Tuning an antibody against a HicB-like antitoxin

The target is a bacterial protein with a HicB-like antitoxin domain. Its site is largely acidic and spans strands, loops and a neighbouring helix.

Target sequence: MRDLRQYPFEIHPLSDDDGGGYLISFPDFSECISDGETVEEAIQNGQDALAETIAALESIGQPVPEPGSGGDYSGKFIQRVPKSLHARLAARAKQEGVSMNSLVISFLSESLGKRETA

Starting antibody Fv: VH: EVQLVESGGGLVKPGGSLRLSCAASGFFLSSHAMHWVRQTPEKRLEWVATIKLSSGKKYFPDSVKGRFTISRDNAKNSLYLQMNSLRAEDTAVYYCARSPYSRDYYFLWVMDVWGQGTTVTVSS VL: DIVMTQTPLSLSVTPGQPASISCKSSQRLLSSRGNNRLNWYLQKPGQSPQLLIYYASNRASGVPDRFSGSGSGTDFTLKISRVEAEDVGVYYCMQSLQTPPTFGGGTKVEIK

Computed backbone of the complex, before any changes:
């Protein structure tokens, strides 16, 4: 049996405009959230929702994410770089006729590919 | 595919009772706040009931408070509206609707998916 | 309760022309999180309502970019840049700042 306590969770208070209380979510799953009027209640209800989500996935033959798998990634992050590197990336992107974002993706993909044989 | 299908509407006399059902598919009902909204014969939209996720906190307008009850059955992935002491002004098409899910953000009062509706007529 | 007033009550539009619908609330709709709690729904003939815009200006998933929402405080506008035949129906605004959430009376959009 899976140990539900191994799945990380996040708890956020909700403003009165959003009904108050606390929201709990499980980042390893695309759709697994619950709520409570207290943190303790949100955790308890979250464990129940997690068990139900796992059972539902199993009943339809879908894979159950492993604890800590991170679920979905957004594909977006922000990186601070030195001004000189930023200028070089901009110049190279202009030279190649592509966006700086596309150029960065190409360089990252190449670098990750080289390290996979290590 | 995300879908909501209401049932249980019909003709009922004033003072009577009726139970509406809403079957959800394509998503876990337990992960969404759920609502009932009605459309009167004059085509006005009126909010009728809301139930939060697992806390089960429920909200009603004064016009139905004490007469209507909202509930869910997560095992059947279904939402219910129990309507008691019905009045002529409760005559409407009743829709169930859900709030969208967000990991970082809870959209309690945004209704992104609606069912097709079920008609309730309260008449002598 | 917050009263929502829509104008016009109905609108007849030549295909391909723009349309604009006004929604006014009896109170400001700005939330503690800094967004305006005003949503727009379209009910096409014979169908249930569908979400178009949430929080004044955010298009719901799958909504064409010819639909845009704007406004703040108490005055809100839904615009359709080029009306198509599939846009026919009744448009409702809804405030979601305070319980009970309340709807406007609707604006019927027809094609000439």
């Amino acid at each position: 049996m899976r140990d539900l306590r191994q799945y990380p969770f996040e708890i956020h208070p909700l403003s009165d405009d959003d009904g108050g209380g606390y929201l709990i979510s499980f980042p390893d799953f695309s759709e697994c959230i619950s709520d409570g009027e207290t943190v303790e209640e949100a955790i308890q209800n979250g464990q129940d929702a997690l068990a139900e989500t796992i059972a539902a996935l199993e009943s339809i033959g879908q894979p159950v994410p492993e604890p800590g798998s991170g679920g979905d990634y957004s594909g977006k992050f922000i990186q601070r770089v030195p001004k000189s590197l930023h200028a070089r990336l901009a110049a190279r992107a202009k030279q190649e006729g592509v966006s700086m974002n596309s150029l960065v993706i190409s360089f990252l993909s190449e670098s990750l590919g080289k390290r996979e044989t290590a | 595919e995300v879908q909501l299908v209401e049932s249980g509407g019909g003709l009922v006399k004033p003072g009577g009772s009726l139970r509406l059902s809403c079957a959800a598919s394509g998503f876990f009902l337990s992960s969404h706040a759920m609502h009932w909204v009605r459309q009167t014969p004059e085509k006005r939209l009126e909010w009728v009931a809301t139930i939060k996720l697992s806390s089960g906190k429920k909200y009603f307008p004064d016009s139905v408070k004490g007469r209507f009850t909202i509930s869910r059955d997560n095992a059947k992935n279904s939402l219910y509206l129990q309507m008691n002491s019905l009045r002529a002004e409760d005559t409407a098409v009743y829709y169930c609707a859900r709030s969208p899910y967000s990991r970082d953000y809870y959209f309690l009062w945004v209704m992104d998916v609606w069912g097709q509706g079920t008609t309730v007529t309260v008449s002598s | 309760d917050i009263v929502m007033t829509q104008t016009p009550l109905s609108l007849s539009v030549t295909p391909g022309q723009p349309a604009s619908i006004s929604c006014k609330s009896s109170q400001r709709l700005l939330s503690s999180r800094g967004n305006n709690r005003l949503n727009w729904y379209l009910q096409k003939p014979g169908q249930s309502p569908q979400l178009l815009i949430y929080y004044a200006s955010n298009r719901a998933s799958g909504v064409p970019d010819r639909f845009s929402g704007s406004g703040s405080g108490t005055d809100f506008t839904l615009k359709i840049s080029r009306v198509e035949a599939e846009d026919v129906g009744v448009y409702y605004c809804m405030q979601s700042l305070q319980t009970p959430p309340t709807f406007g009376g609707g604006t019927k959009v027809e094609i000439k």

Numbering runs sequentially along each chain. Antibody residues are marked VH or VL, and unmarked residues belong to the target. The structures and the effect of every swap are inferred from computer predictions, not measured.

1. What happens with VH S54→Y and VH S102→T together? The design is predicted to bind more tightly and becomes the running best. In CDR-H2, the tyrosine keeps serine's backbone hydrogen bond to target D35, trades a hydrogen bond to S34 for packing, and reaches A49 and E52 on the helix. The threonine only grazes I33, and VH K52 loses its salt bridge to D35. Neither swap can be credited alone.

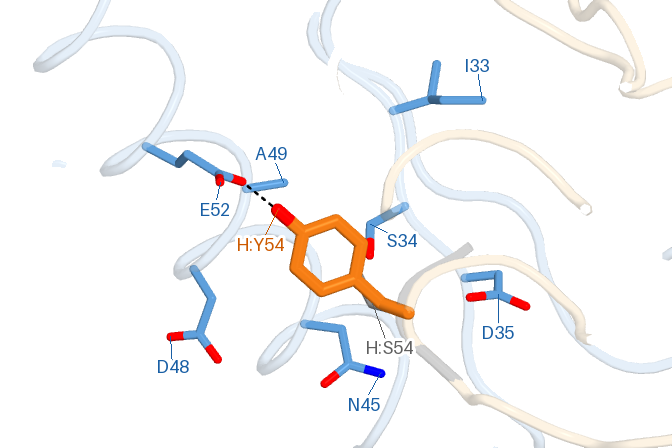
VH S54→Y, with the old side chain gray, the new one orange, and target residues including S34, D35, N45 and E52 blue. Each close-up shows one of several predicted models, with close polar atoms joined by dashes; the text goes by what most predictions agree on, which may be fewer bonds.

2. Does removing a hydroxyl from CDR-H3 with VH Y106→F matter? Predicted binding is about the same, so the running best stands. Both rings lie against target L14 and L23, and phenylalanine adds I33, suggesting that the ring is what this hydrophobic patch needs.

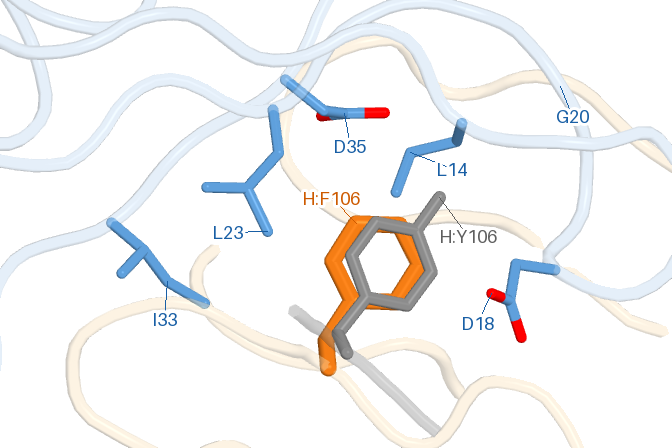
VH Y106→F beside target L14, L23 and I33.

3. How do VH L53→R and VH Y54→T fare? They make a far poorer predicted binder. Arginine hydrogen-bonds to the backbone of target I33, and threonine to S34 and D35, but the tyrosine's contacts with A49 and E52 vanish. Neighbouring VH S55 also loses its hold on D35, which may outweigh the new bonds.

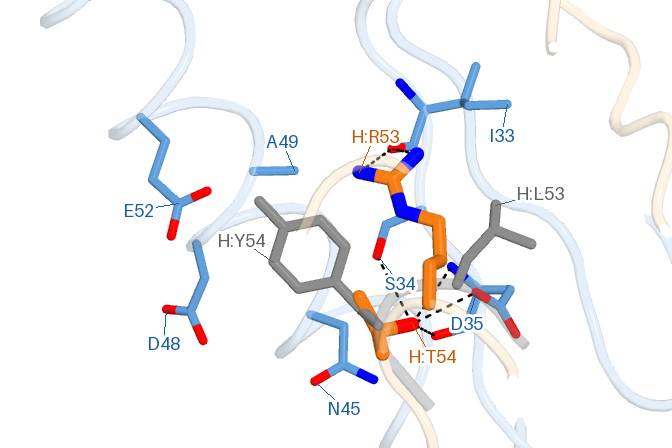
VH L53→R and VH Y54→T beside target I33, S34, D35 and N45.

4. What about two histidines, VH F28→H and VL S32→H? Predicted binding hardly changes, and neither is kept. In CDR-H1, packing against target A56 gives way to a hydrogen bond with E52. In CDR-L1, histidine preserves serine's bonds to D17 but drops the one to S15.

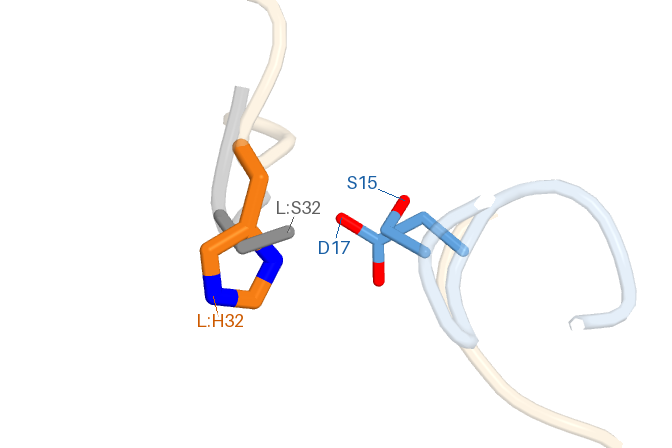
VL S32→H beside target S15 and D17.

5. What if VH Y54→A cuts the side chain back to a methyl? This is a better predicted binder and the new running best. Alanine retains the backbone bond to target D35 and the packing against N45, while giving up S34, A49 and E52. Those extra contacts appear dispensable, and the ring's bulk may have cost more than they returned.

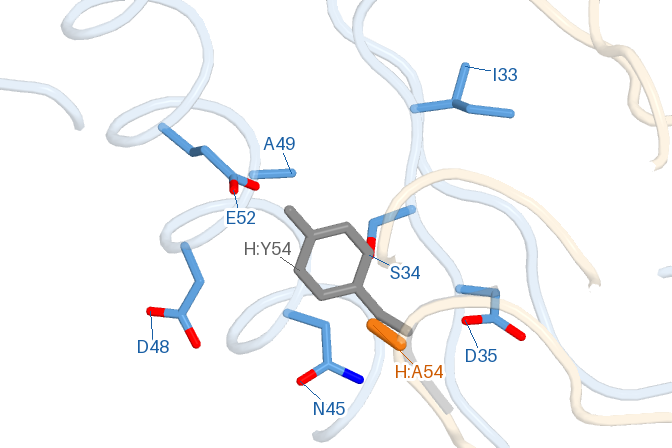
VH Y54→A beside target D35, N45, A49 and E52.

6. Where do VH Y59→K and VL S32→N lead? The pair is predicted to bind more weakly. Tyrosine's hydrogen bond to the backbone of target G19 dwindles to a glancing lysine contact, and asparagine keeps only the backbone bond to D17. Each swap removes a bond to the same target loop, so either could be responsible.

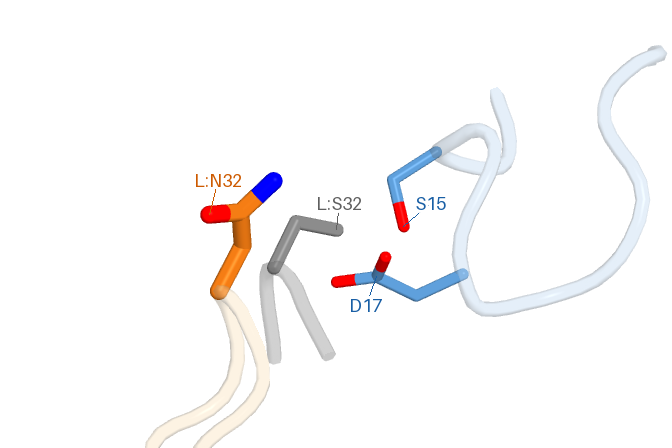
VL S32→N beside target S15 and D17.

7. What comes of changing two charges with VH K52→M and VL R33→E? Predicted binding is much weaker. Neutral methionine cannot replace lysine's salt bridge to target E37 or its hydrogen bonds to the G19 and G20 backbone. The glutamate pairs with R80 but sits near the similarly negative D18, and the antibody shifts on the target. Losing positive charge probably suits this acidic site poorly.

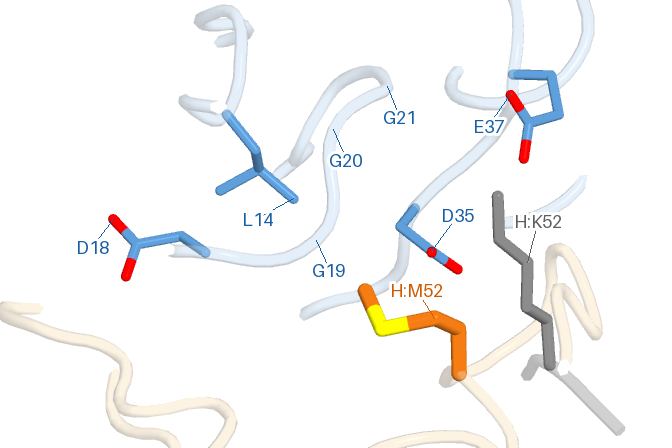
VH K52→M beside target G19, G20, D35 and E37.

8. How does the site take VH S55→I with VH Y105→F? The result is a far poorer predicted binder. Serine hydrogen-bonds to target D35 and nestles against G36, whereas the bulkier isoleucine merely brushes E41 and N45. Phenylalanine loses tyrosine's hydrogen bond and packing with D18, and the VH K52 salt bridge moves from E37 to D35. Either missing hydroxyl could matter.

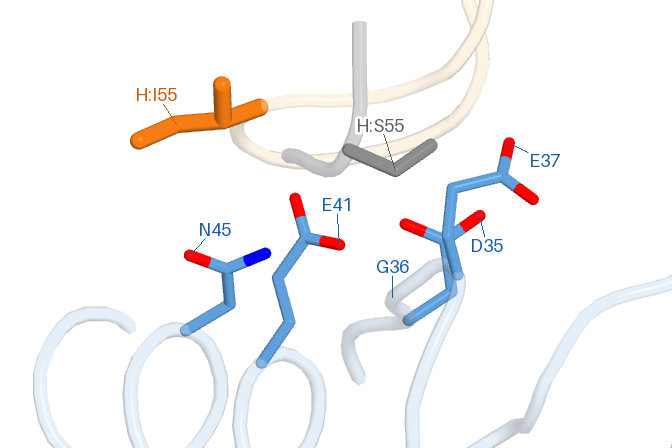
VH S55→I beside target D35, G36, E41 and N45.

9. What does VH P100→G do in CDR-H3? The design is predicted to bind more weakly. Neither residue makes a lasting target contact, yet VH Y105 stops packing against D18 and VH Y106 against I33, even as other contacts form. Proline restricts a backbone and glycine frees it, so the proline may help hold the loop in shape.

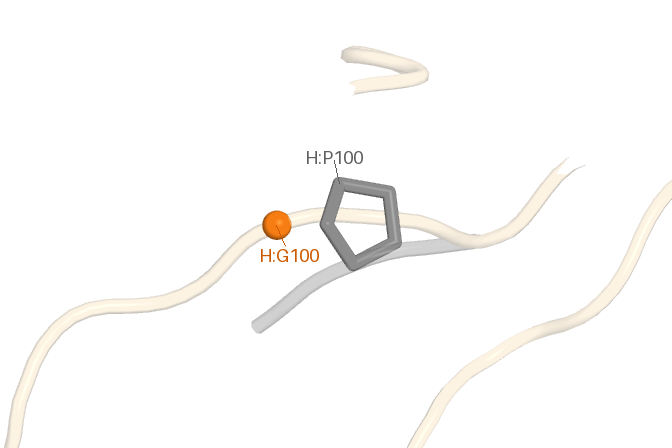
VH P100→G, with no target residue near enough to draw.

10. And if VH K52→Y comes with VH Y105→R? This design is predicted to bind much more weakly. The new tyrosine hydrogen-bonds to the backbone of target D18 and G19, but has no charge to offer E37. The arginine, though positive, loses the old ring's hold on D18 and only skims L23.

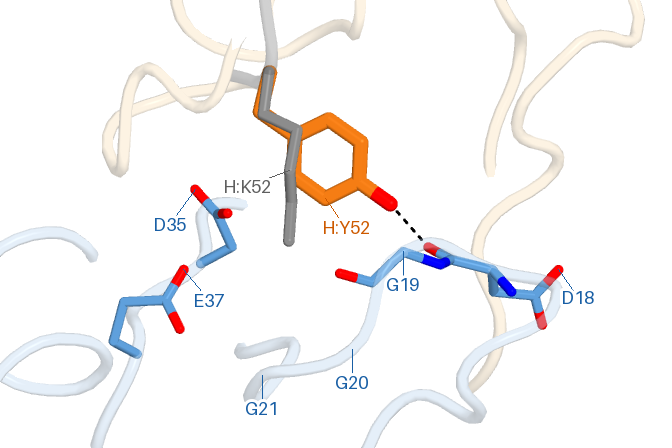
VH K52→Y beside target D18, G19, G20 and E37.

11. What is the effect of VH K52→Q alone? It gives a far poorer predicted binder. Glutamine hydrogen-bonds to target D35, but the links to G19, G20 and E37 are gone. Polarity alone seems insufficient here, where lysine's charged tip joins backbone oxygens to an acidic side chain.

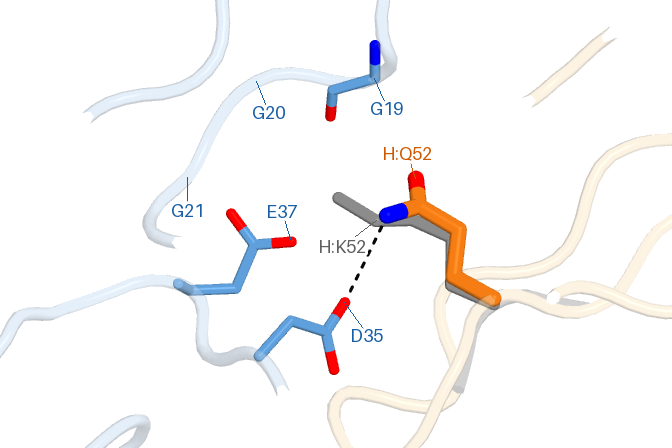
VH K52→Q beside target G19, G20, D35 and E37.

12. How does VH K52→M behave without the VL swap of step 7? Predicted binding is again much weaker. Methionine rests against target D35 and makes none of lysine's polar bonds, while VH Y105 lets go of D18. A long, flexible chain apparently cannot do the job without the amino group.

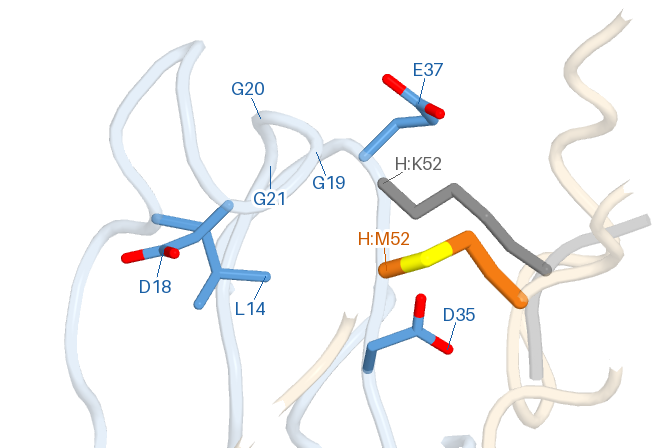
VH K52→M beside target D18, G19, G20, D35 and E37.

13. What follows from VH F28→N plus VH Y105→K? Together they yield a poorer predicted binder. Phenylalanine lies against target E52 and A56, whereas asparagine scarcely reaches E52. Lysine makes no stable contact where tyrosine held D18. Two aromatic contacts disappear at once, so their costs cannot be separated.

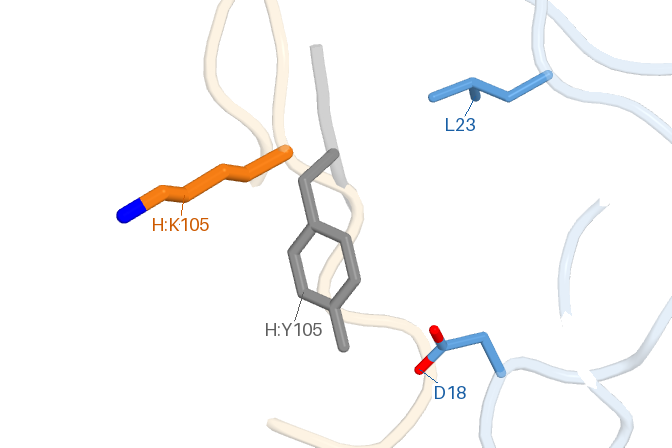
VH Y105→K beside target D18 and L23.

14. How does CDR-L3 respond to VL S96→Y? The antibody is predicted to bind more weakly. Serine only grazes target D17, and tyrosine finds no lasting partner. So small a change in contacts does not explain the result.

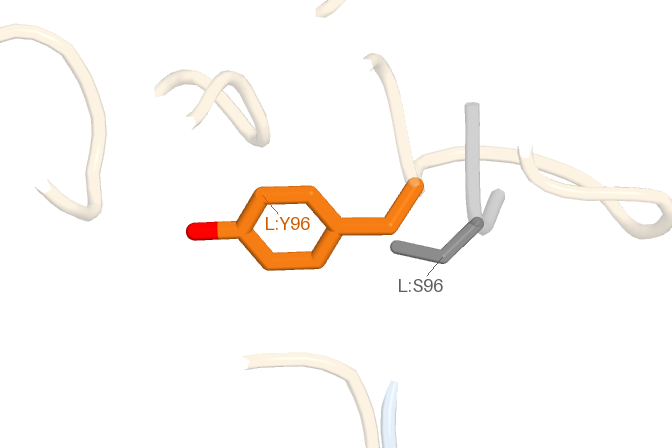
VL S96→Y, with no target residue near enough to draw.

15. What do VH L29→F and VH L53→P bring? The pair is predicted to bind more tightly and joins the running best. Proline sits against target D35, where leucine touched I33, and new hydrogen bonds link VH S31 to the I33 backbone and VH S55 to E37. The phenylalanine, like the leucine before it, has no stable target contact. Either swap may settle the loops into a better fit.

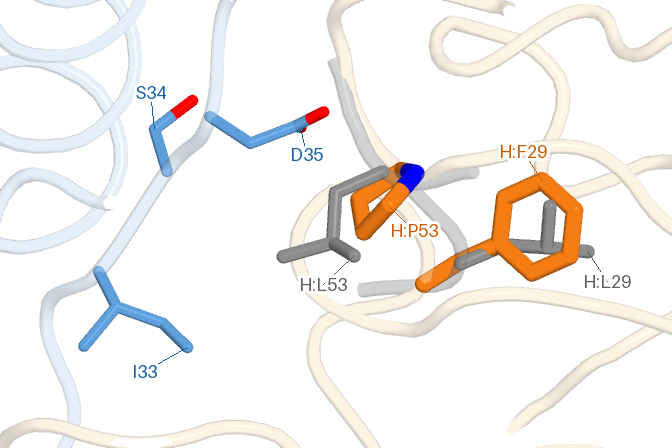
VH L53→P and VH L29→F with target I33, S34 and D35.

16. What happens when VH S30→N accompanies VH K52→R? The design is a far poorer predicted binder. Asparagine keeps serine's hydrogen bond to target E52, and arginine still bonds to G19 and G20. However, its salt bridge goes to D35 instead of E37, and VH S55 loses E37 too. Lysine's shape may matter as well as its charge, though the asparagine could share the blame.

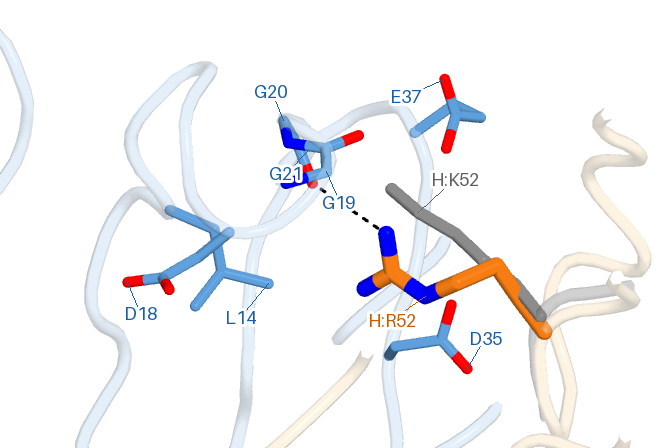
VH K52→R beside target G19, G20, D35 and E37.

The overall best is the design from step 15, which is predicted to bind much more tightly than the start and has a confidently modelled interface. It carries VH L29→F, VH L53→P, VH S54→A and VH S102→T.

Final sequence: VH: EVQLVESGGGLVKPGGSLRLSCAASGFFFSSHAMHWVRQTPEKRLEWVATIKPASGKKYFPDSVKGRFTISRDNAKNSLYLQMNSLRAEDTAVYYCARSPYTRDYYFLWVMDVWGQGTTVTVSS VL: DIVMTQTPLSLSVTPGQPASISCKSSQRLLSSRGNNRLNWYLQKPGQSPQLLIYYASNRASGVPDRFSGSGSGTDFTLKISRVEAEDVGVYYCMQSLQTPPTFGGGTKVEIK

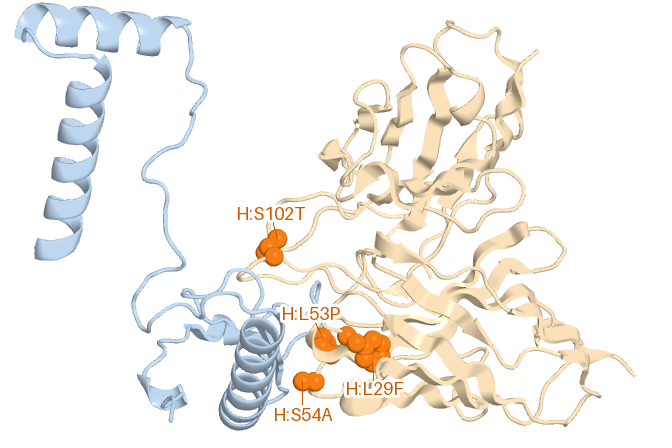
The final complex, with the target pale blue, the antibody pale orange, and side chains that differ from the start as orange spheres.

The predictions favor a CDR-H2 fitted closely against target D35 to E37. Lysine at VH 52, linking E37 to the G19 and G20 backbone, is the clearest preference. Beside it, they favor a small alanine over tyrosine at VH 54 and, judging from paired swaps, proline at VH 53 and a hydrogen-bonding serine at VH 55.

Around that core, the favored design places an aromatic ring at VH 106 against L14 and L23. It holds the target's D17 to G19 loop with tyrosines at VH 59 and VH 105, a hydrogen-bonding side chain at VL 32, and arginine at VL 37, which no step tests. The predictions argue against replacing VH K52, putting glycine at VH 100 or putting tyrosine at VL 96. They also give no support to adding positive charge just because the site is acidic: every design that introduces a lysine or arginine, always alongside another swap, is a poorer predicted binder.